Q: The target is a RelE/StbE family addiction module toxin from Caldicellulosiruptor.

Target sequence: MGTSDKFNIILSKSAYKYLQRLPQNIRKRIATIIEEELSQDPFSSSKIKPLHGKLEGFYRYKESDLRIIYKVEKEQLTVYIYEIGPRGDIYKK

Starting nanobody, numbered sequentially along the chain: QLQLVESGGGLVQAGGSMRLSCAASRNIAGYDMGWHRQAPGKQRELVAKIFLEAPTYADSVKGRFTISRDNTKNTVYLQMNSLKVEDTAVYYCAARDYYNGRLYWGQGTQVTVSS

The two are predicted to dock like this:
Amino acid sequence: MGTSDKFNIILSKSAYKYLQRLPQNIRKRIATIIEEELSQDPFSSSKIKPLHGKLEGFYRYKESDLRIIYKVEKEQLTVYIYEIGPRGDIYKK
Amino acid sequence: QLQLVESGGGLVQAGGSMRLSCAASRNIAGYDMGWHRQAPGKQRELVAKIFLEAPTYADSVKGRFTISRDNTKNTVYLQMNSLKVEDTAVYYCAARDYYNGRLYWGQGTQVTVSS
């Protein structure tokens, strides 16, 4: 039942542009995380924390020095990737 | 509008190989590209997709099928090896816009695997 109900992925333009600036091996690692982890379970990994304040309702996935900031629309089974970037830059918004 | 045209389908004996191609009418860099299939009386199912540079496969085809994309030719491929009778289906190319999620389909190409 659950394997056919994976989450669709939507990328913001800024997240896509950031990915294109990364070395190919890092881009592949992030893409794999999105497809194999977040699309299947955007909630349970120890690398995931909910965000608060200005980013209330968003989550972040921590991978080395990078963060993936995203929101989950459960009714539409969609993970919206809002931003990808280094730790410091992400939170200054 | 993005248009997708599949080619390469046909009849093949079990154990054989076949390569499907999907030509897109415009740049595919902004799209999640994939292959789906529909056997008679069954629901259309995902076979393989390639998100950026990360391929994902249905369990039933892992180790036998390989998806690849060539953005310079706006083309996506599905290499199918060690074909089985249960792989018989109409195979559809699909593209999902990364930004708005809109899904585009090709017309489909028949793959028939005979024992």

A: Every structure and effect on binding here is computed, not measured, and reflects how a prediction model judges the interface.

Q: The first design gives the binder isoleucine in place of Phe51, tyrosine in place of Leu52 and serine in place of Tyr98. Beneficial, detrimental or neutral?

A: Predicted to be highly detrimental. In the parent, the best design so far, Phe51 and Leu52 cover a largely hydrophobic patch around the target's Ala31, while Tyr98 lies against its Leu11 and Tyr16. The variant cannot be placed reliably, and no single mutation can be blamed.

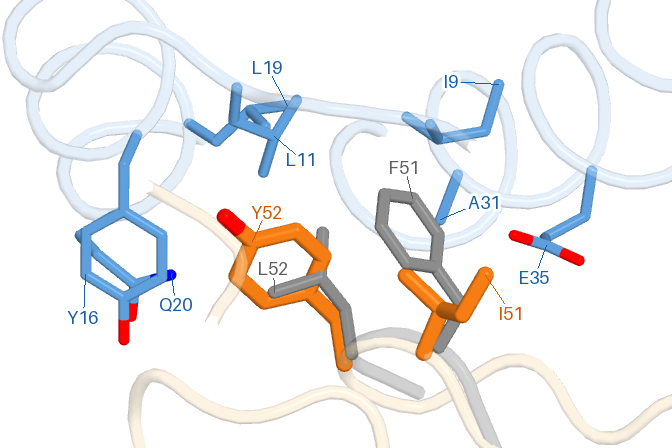
Tyrosine in place of Leu52 and isoleucine in place of Phe51, overlaid on the parent's pose near target Leu11, Tyr16 and Ala31, with old side chains gray, new ones orange and target residues blue. These views use one predicted model apiece and draw its polar contacts as dashes; the text counts only contacts that most of the models share.

Q: Would leucine in place of Arg96 help or hurt the interaction?

A: It is expected to hurt badly. This CDR3 arginine only grazes the target's Asn8, so its contacts don't explain why no convincing pose remains.

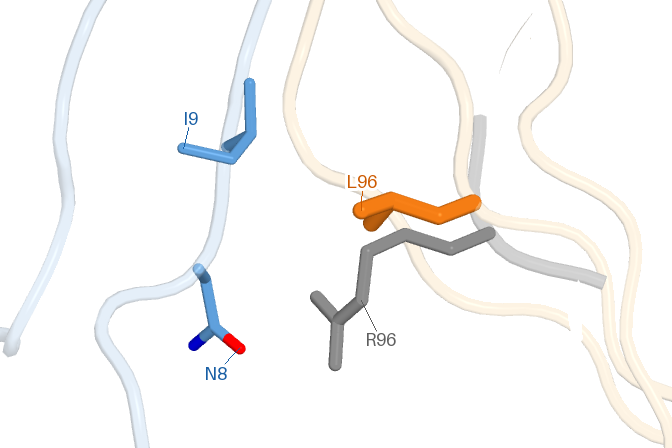
Leucine in place of Arg96, near target Asn8 and Ile9.

Q: Is leucine in place of Ala54 predicted to strengthen or weaken binding?

A: Predicted to strengthen it, and this becomes the parent. The CDR2 alanine meets Ala31 on a target helix, and leucine reaches Thr32 as well. Nearby, the binder's Leu52 gains target Leu11 and Leu19, though its Phe51 loses Leu11. Broader nonpolar coverage may explain the gain.

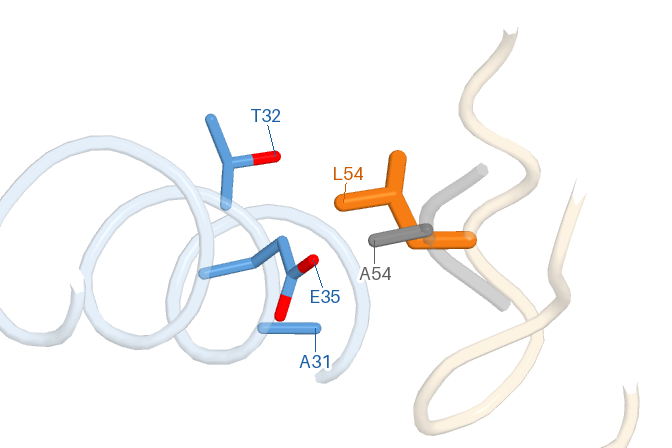
Leucine in place of Ala54, near target Ala31 and Thr32.

Q: How would you label phenylalanine in place of Tyr99?

A: Highly beneficial, by prediction, so it is carried forward. Both rings rest against the target's Ser12, Lys13 and Tyr16, leaving the gain unexplained by contacts. Perhaps tyrosine's hydroxyl is costly to bury there.

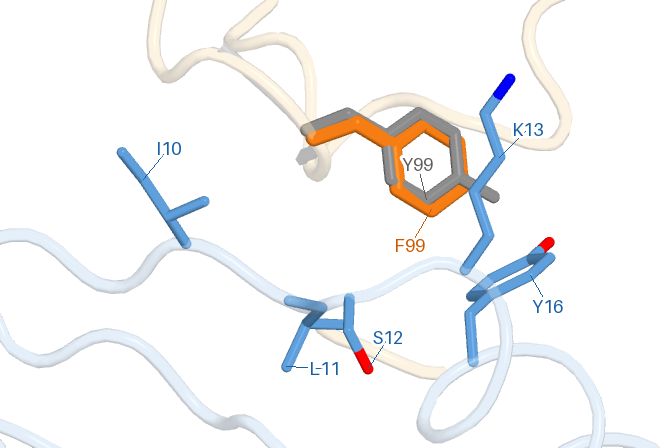
Phenylalanine in place of Tyr99, near target Ser12, Lys13 and Tyr16.

Q: Does proline in place of Leu54 help or hurt?

A: It hurts severely in the model. Leucine covers the target's Ala31 and Thr32, whereas the proline design has no dependable pose. Proline restricts the backbone and lacks an amide hydrogen, so it may distort CDR2.

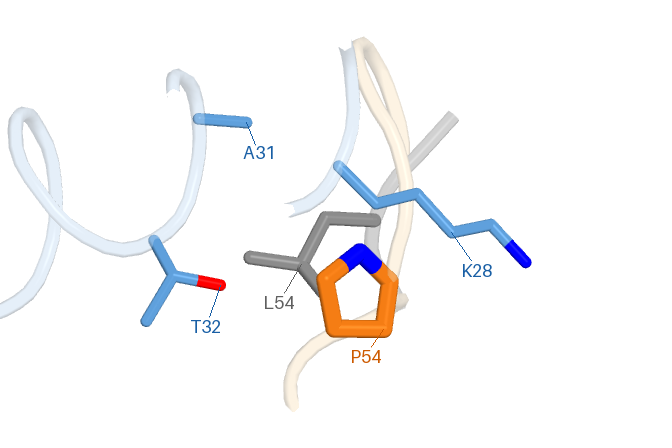
Proline in place of Leu54, overlaid on the parent's pose near target Ala31 and Thr32.

Q: Take lysine in place of Leu52, asparagine in place of Glu53 and phenylalanine in place of Gly101. Stronger or weaker?

A: Predicted binding is far weaker, with no trustworthy placement. Lysine brings charge to where Leu52 nestles among the target's Leu11, Tyr16, Leu19 and Ala31. Asparagine cannot keep the salt bridge to target Arg27, and phenylalanine adds bulk beside target Ile10. Any of these could contribute.

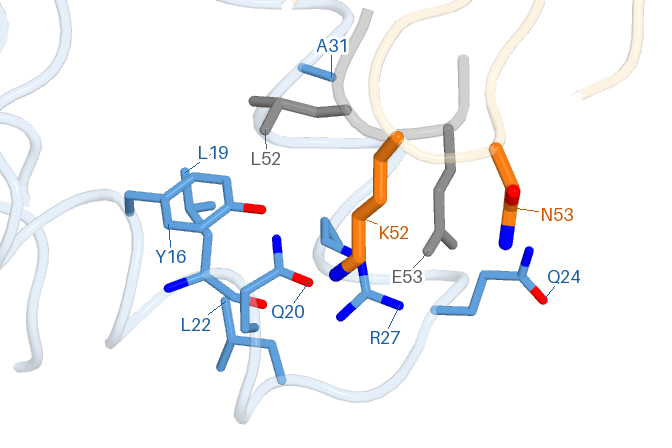
Lysine in place of Leu52 and asparagine in place of Glu53, overlaid on the parent's pose near target Leu19 and Arg27.

Q: Which label fits glutamate in place of Ala29?

A: Neutral, as modelled, so the parent stays. This CDR1 residue hydrogen-bonds to the target's Tyr16 through its backbone, which glutamate also does.

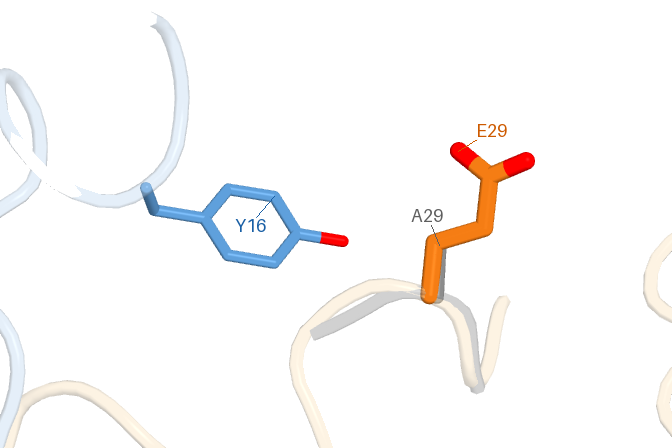
Glutamate in place of Ala29, near target Tyr16.

Q: Would phenylalanine in place of Asn100 help or hurt?

A: Hurt, according to the prediction. Either residue only brushes the target's Ile10, so the ring earns no new packing, though the contacts give no clear cause for the loss.

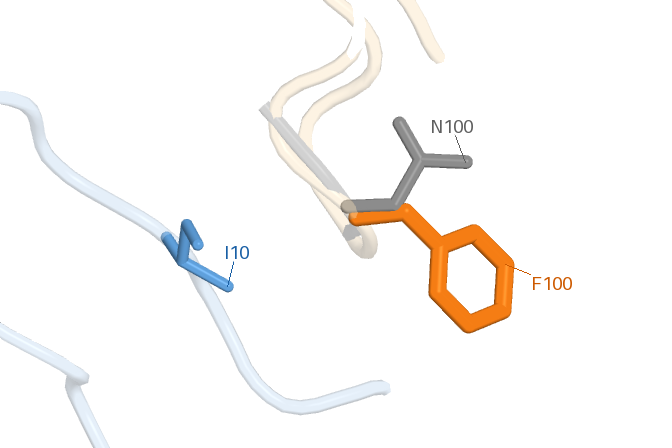
Phenylalanine in place of Asn100, near target Ile10.

Q: Should leucine in place of Phe51 strengthen or weaken binding?

A: It is predicted to weaken it greatly. The ring presses against the target's Ala31, Ile34 and Glu35, which leucine scarcely reaches. A new contact between binder Thr56 and target Glu35 doesn't compensate. Being hydrophobic seems insufficient here without the size and shape to match.

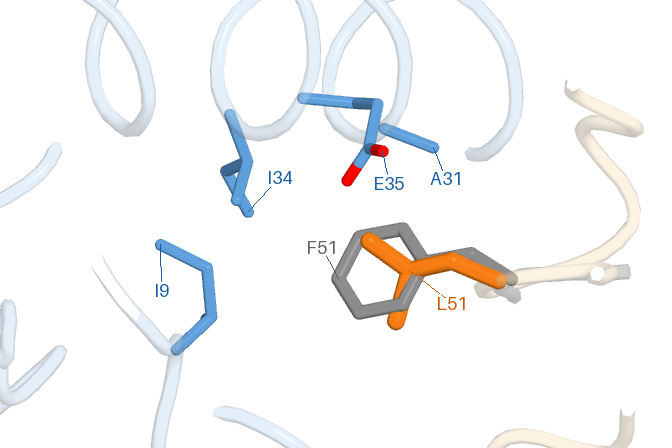
Leucine in place of Phe51, near target Ala31, Ile34 and Glu35.

Q: Is asparagine in place of Lys49 beneficial, detrimental or neutral?

A: Neutral in the prediction, and lysine stays. The salt bridge to the target's Glu35 becomes a hydrogen bond, but a like-charge encounter with its Lys6 disappears. The two effects may cancel.

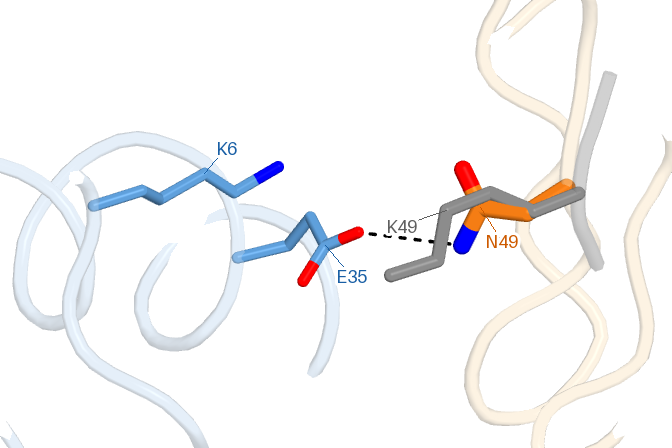
Asparagine in place of Lys49, near target Lys6 and Glu35.

Q: Does tyrosine in place of Gly101 help or hurt?

A: It is computed to hurt a great deal. Glycine hardly meets the target's Ile10, while tyrosine lies against both Asn8 and Ile10 on that strand. Added contact doesn't explain a loss, but CDR3 may need glycine's small size or backbone freedom.

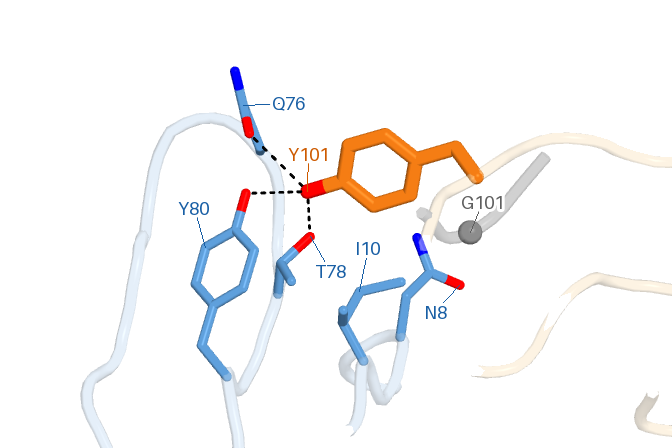
Tyrosine in place of Gly101, near target Asn8 and Ile10.

Q: Is binding stronger or weaker with glycine in place of Ala29?

A: Neither; predicted binding stays about the same, and alanine remains. The backbone hydrogen bond to target Tyr16 survives again, suggesting that this side chain matters little.

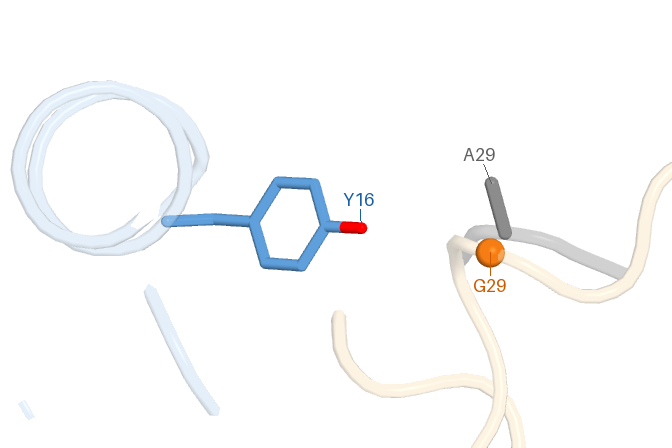
Glycine in place of Ala29, near target Tyr16.

Q: What label does leucine in place of Arg96 get, now that the parent carries Leu54 and Phe99?

A: Again, strongly detrimental by prediction. Arginine's faint touch on the target's Asn8 gives way to no lasting contact. That seems too little to account for the drop, so arginine may support the loop's shape or the binder's charge balance.

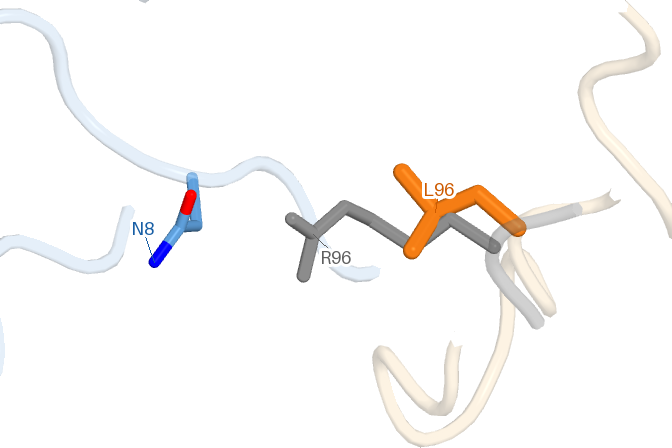
Leucine in place of Arg96, near target Asn8.

Q: Would leucine in place of Phe99 help or hurt?

A: Hurt, and heavily, in the model. The ring spans the target's Ser12, Lys13 and Tyr16, but leucine keeps only Tyr16, and the binder's Leu52 loses its own contact with that tyrosine. A broad, flat side chain appears to suit this surface.

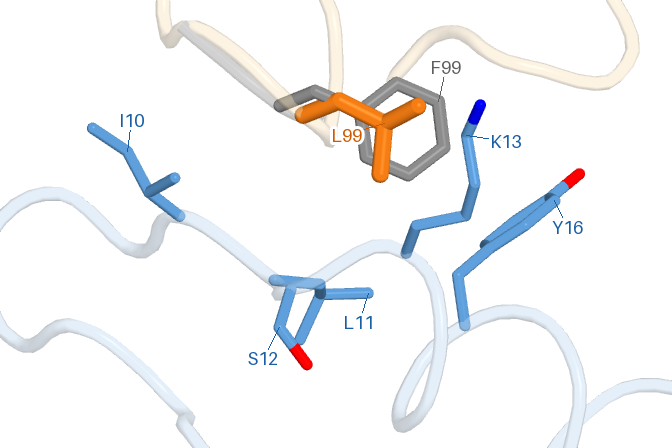
Leucine in place of Phe99, near target Ser12, Lys13 and Tyr16.

Q: Do proline in place of Gly30, threonine in place of Asp32 and aspartate in place of Glu53 together strengthen or weaken binding?

A: They are predicted to strengthen it, and all three enter the parent. Threonine removes a negative charge near the target's Glu35, plausibly easing repulsion. Asp53 keeps the salt bridge to target Arg27 and trades a hydrogen bond with Gln24 for packing against Lys28. Proline, like glycine, just skims target Tyr16. Elsewhere, binder Lys49 gains a salt bridge to target Asp5, while binder Ala29 and Leu52 lose their contacts with Tyr16. No one mutation can take the credit.

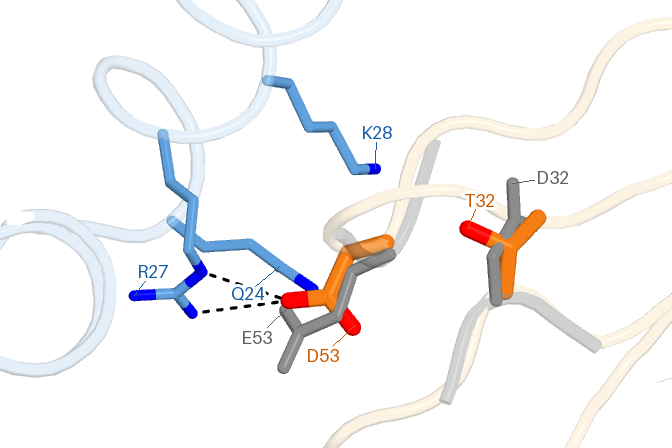
Aspartate in place of Glu53 and threonine in place of Asp32, with target Gln24, Arg27 and Lys28.

Q: Choose a label for tryptophan in place of Tyr98.

A: Very detrimental, as computed. Both residues make a backbone-to-backbone hydrogen bond with the target's Leu11 and lean on Leu11 and Tyr16. However, binder Leu52 exchanges target Leu11 for Arg27, and binder Pro30 settles against Tyr16. The larger ring may disturb its neighbours' packing.

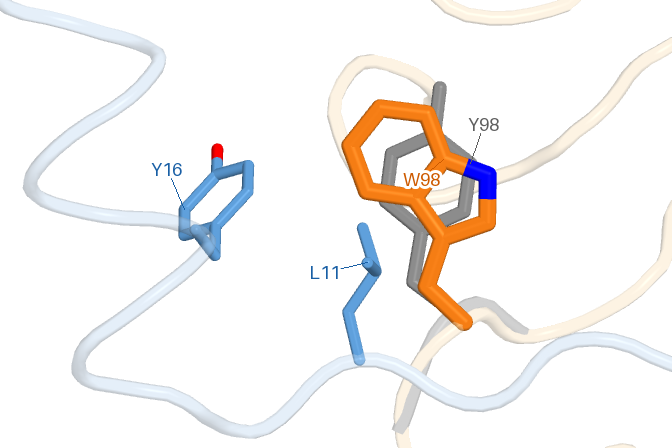
Tryptophan in place of Tyr98, near target Leu11 and Tyr16.

Q: Would glycine in place of Pro30, glutamate in place of Asp53 and alanine in place of Leu54 help or hurt?

A: Neither, really, in the prediction, so the parent stands. Glutamate still pairs with the target's Arg27, alanine now reaches both its Ala31 and Thr32, and glycine stays marginal at its Tyr16. These reversions leave binder Thr32 in place, hinting that losing Asp32's charge matters and that Leu54's advantage depends on context, though neither is isolated here.

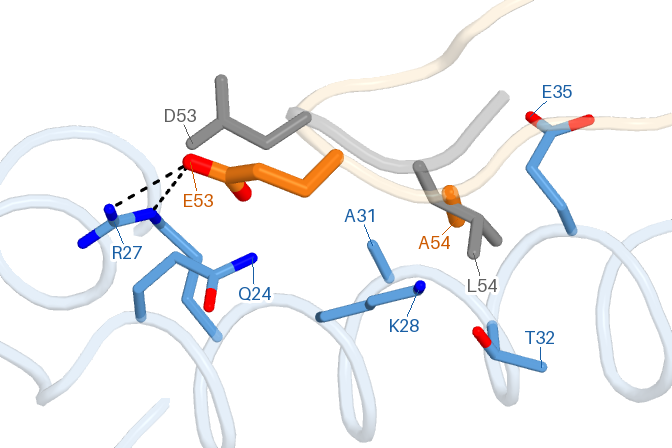
Glutamate in place of Asp53 and alanine in place of Leu54, near target Arg27, Ala31 and Thr32.

Q: Consider threonine in place of Lys49, tyrosine in place of Phe51 and phenylalanine in place of Tyr57. Stronger or weaker?

A: Much weaker binding is predicted, and the pose moves. Threonine forfeits the salt bridges to the target's Asp5 and Glu35. Tyr51 still meets target Ala31, Ile34 and Glu35 but brings a hydroxyl to a mostly nonpolar patch. Binder position 57 makes no consistent contact either way. Their separate effects are unknown.

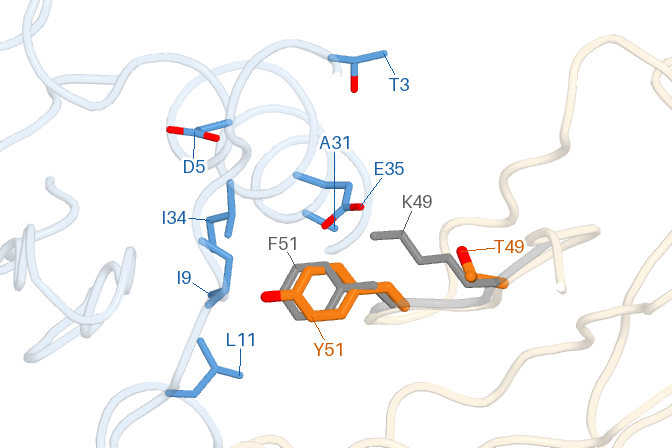
Tyrosine in place of Phe51 and threonine in place of Lys49, near target Asp5, Ile34 and Glu35.

Q: Which design is best overall?

A: The one carrying Pro30, Thr32, Asp53, Leu54 and Phe99, which has a confidently modelled interface and is predicted to be far better than the start: QLQLVESGGGLVQAGGSMRLSCAASRNIAPYTMGWHRQAPGKQRELVAKIFLDLPTYADSVKGRFTISRDNTKNTVYLQMNSLKVEDTAVYYCAARDYFNGRLYWGQGTQVTVSS

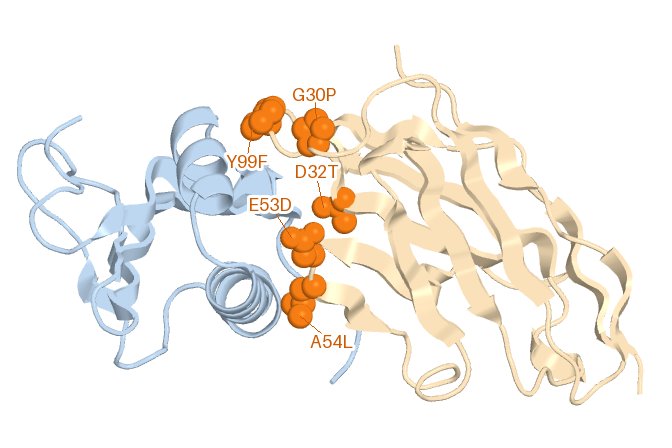
The final complex, with the target pale blue, the binder pale orange and side chains that differ from the start as orange spheres.

Q: What does this target want from a binder?

A: The predictions favor a closely fitted hydrophobic centre. In CDR2, that means Phe51 against the target's Ala31 and Ile34, Leu52 against its Leu11 and Leu19, and leucine, or in some settings alanine, at 54. In CDR3, they favor Tyr98, with its backbone paired to target Leu11, and Phe99 across target Ser12, Lys13 and Tyr16.

Around that centre, they favor an acidic residue at binder position 53 facing target Arg27, lysine or possibly asparagine at 49 facing target Glu35, and probably no negative charge at 32. Binder position 29 is tolerant.

They disfavor leucine at binder positions 51, 96 and 99, tryptophan at 98, proline at 54, and aromatic rings at 100 or 101. Arg96 and Gly101 look worth keeping even though they hardly touch the target.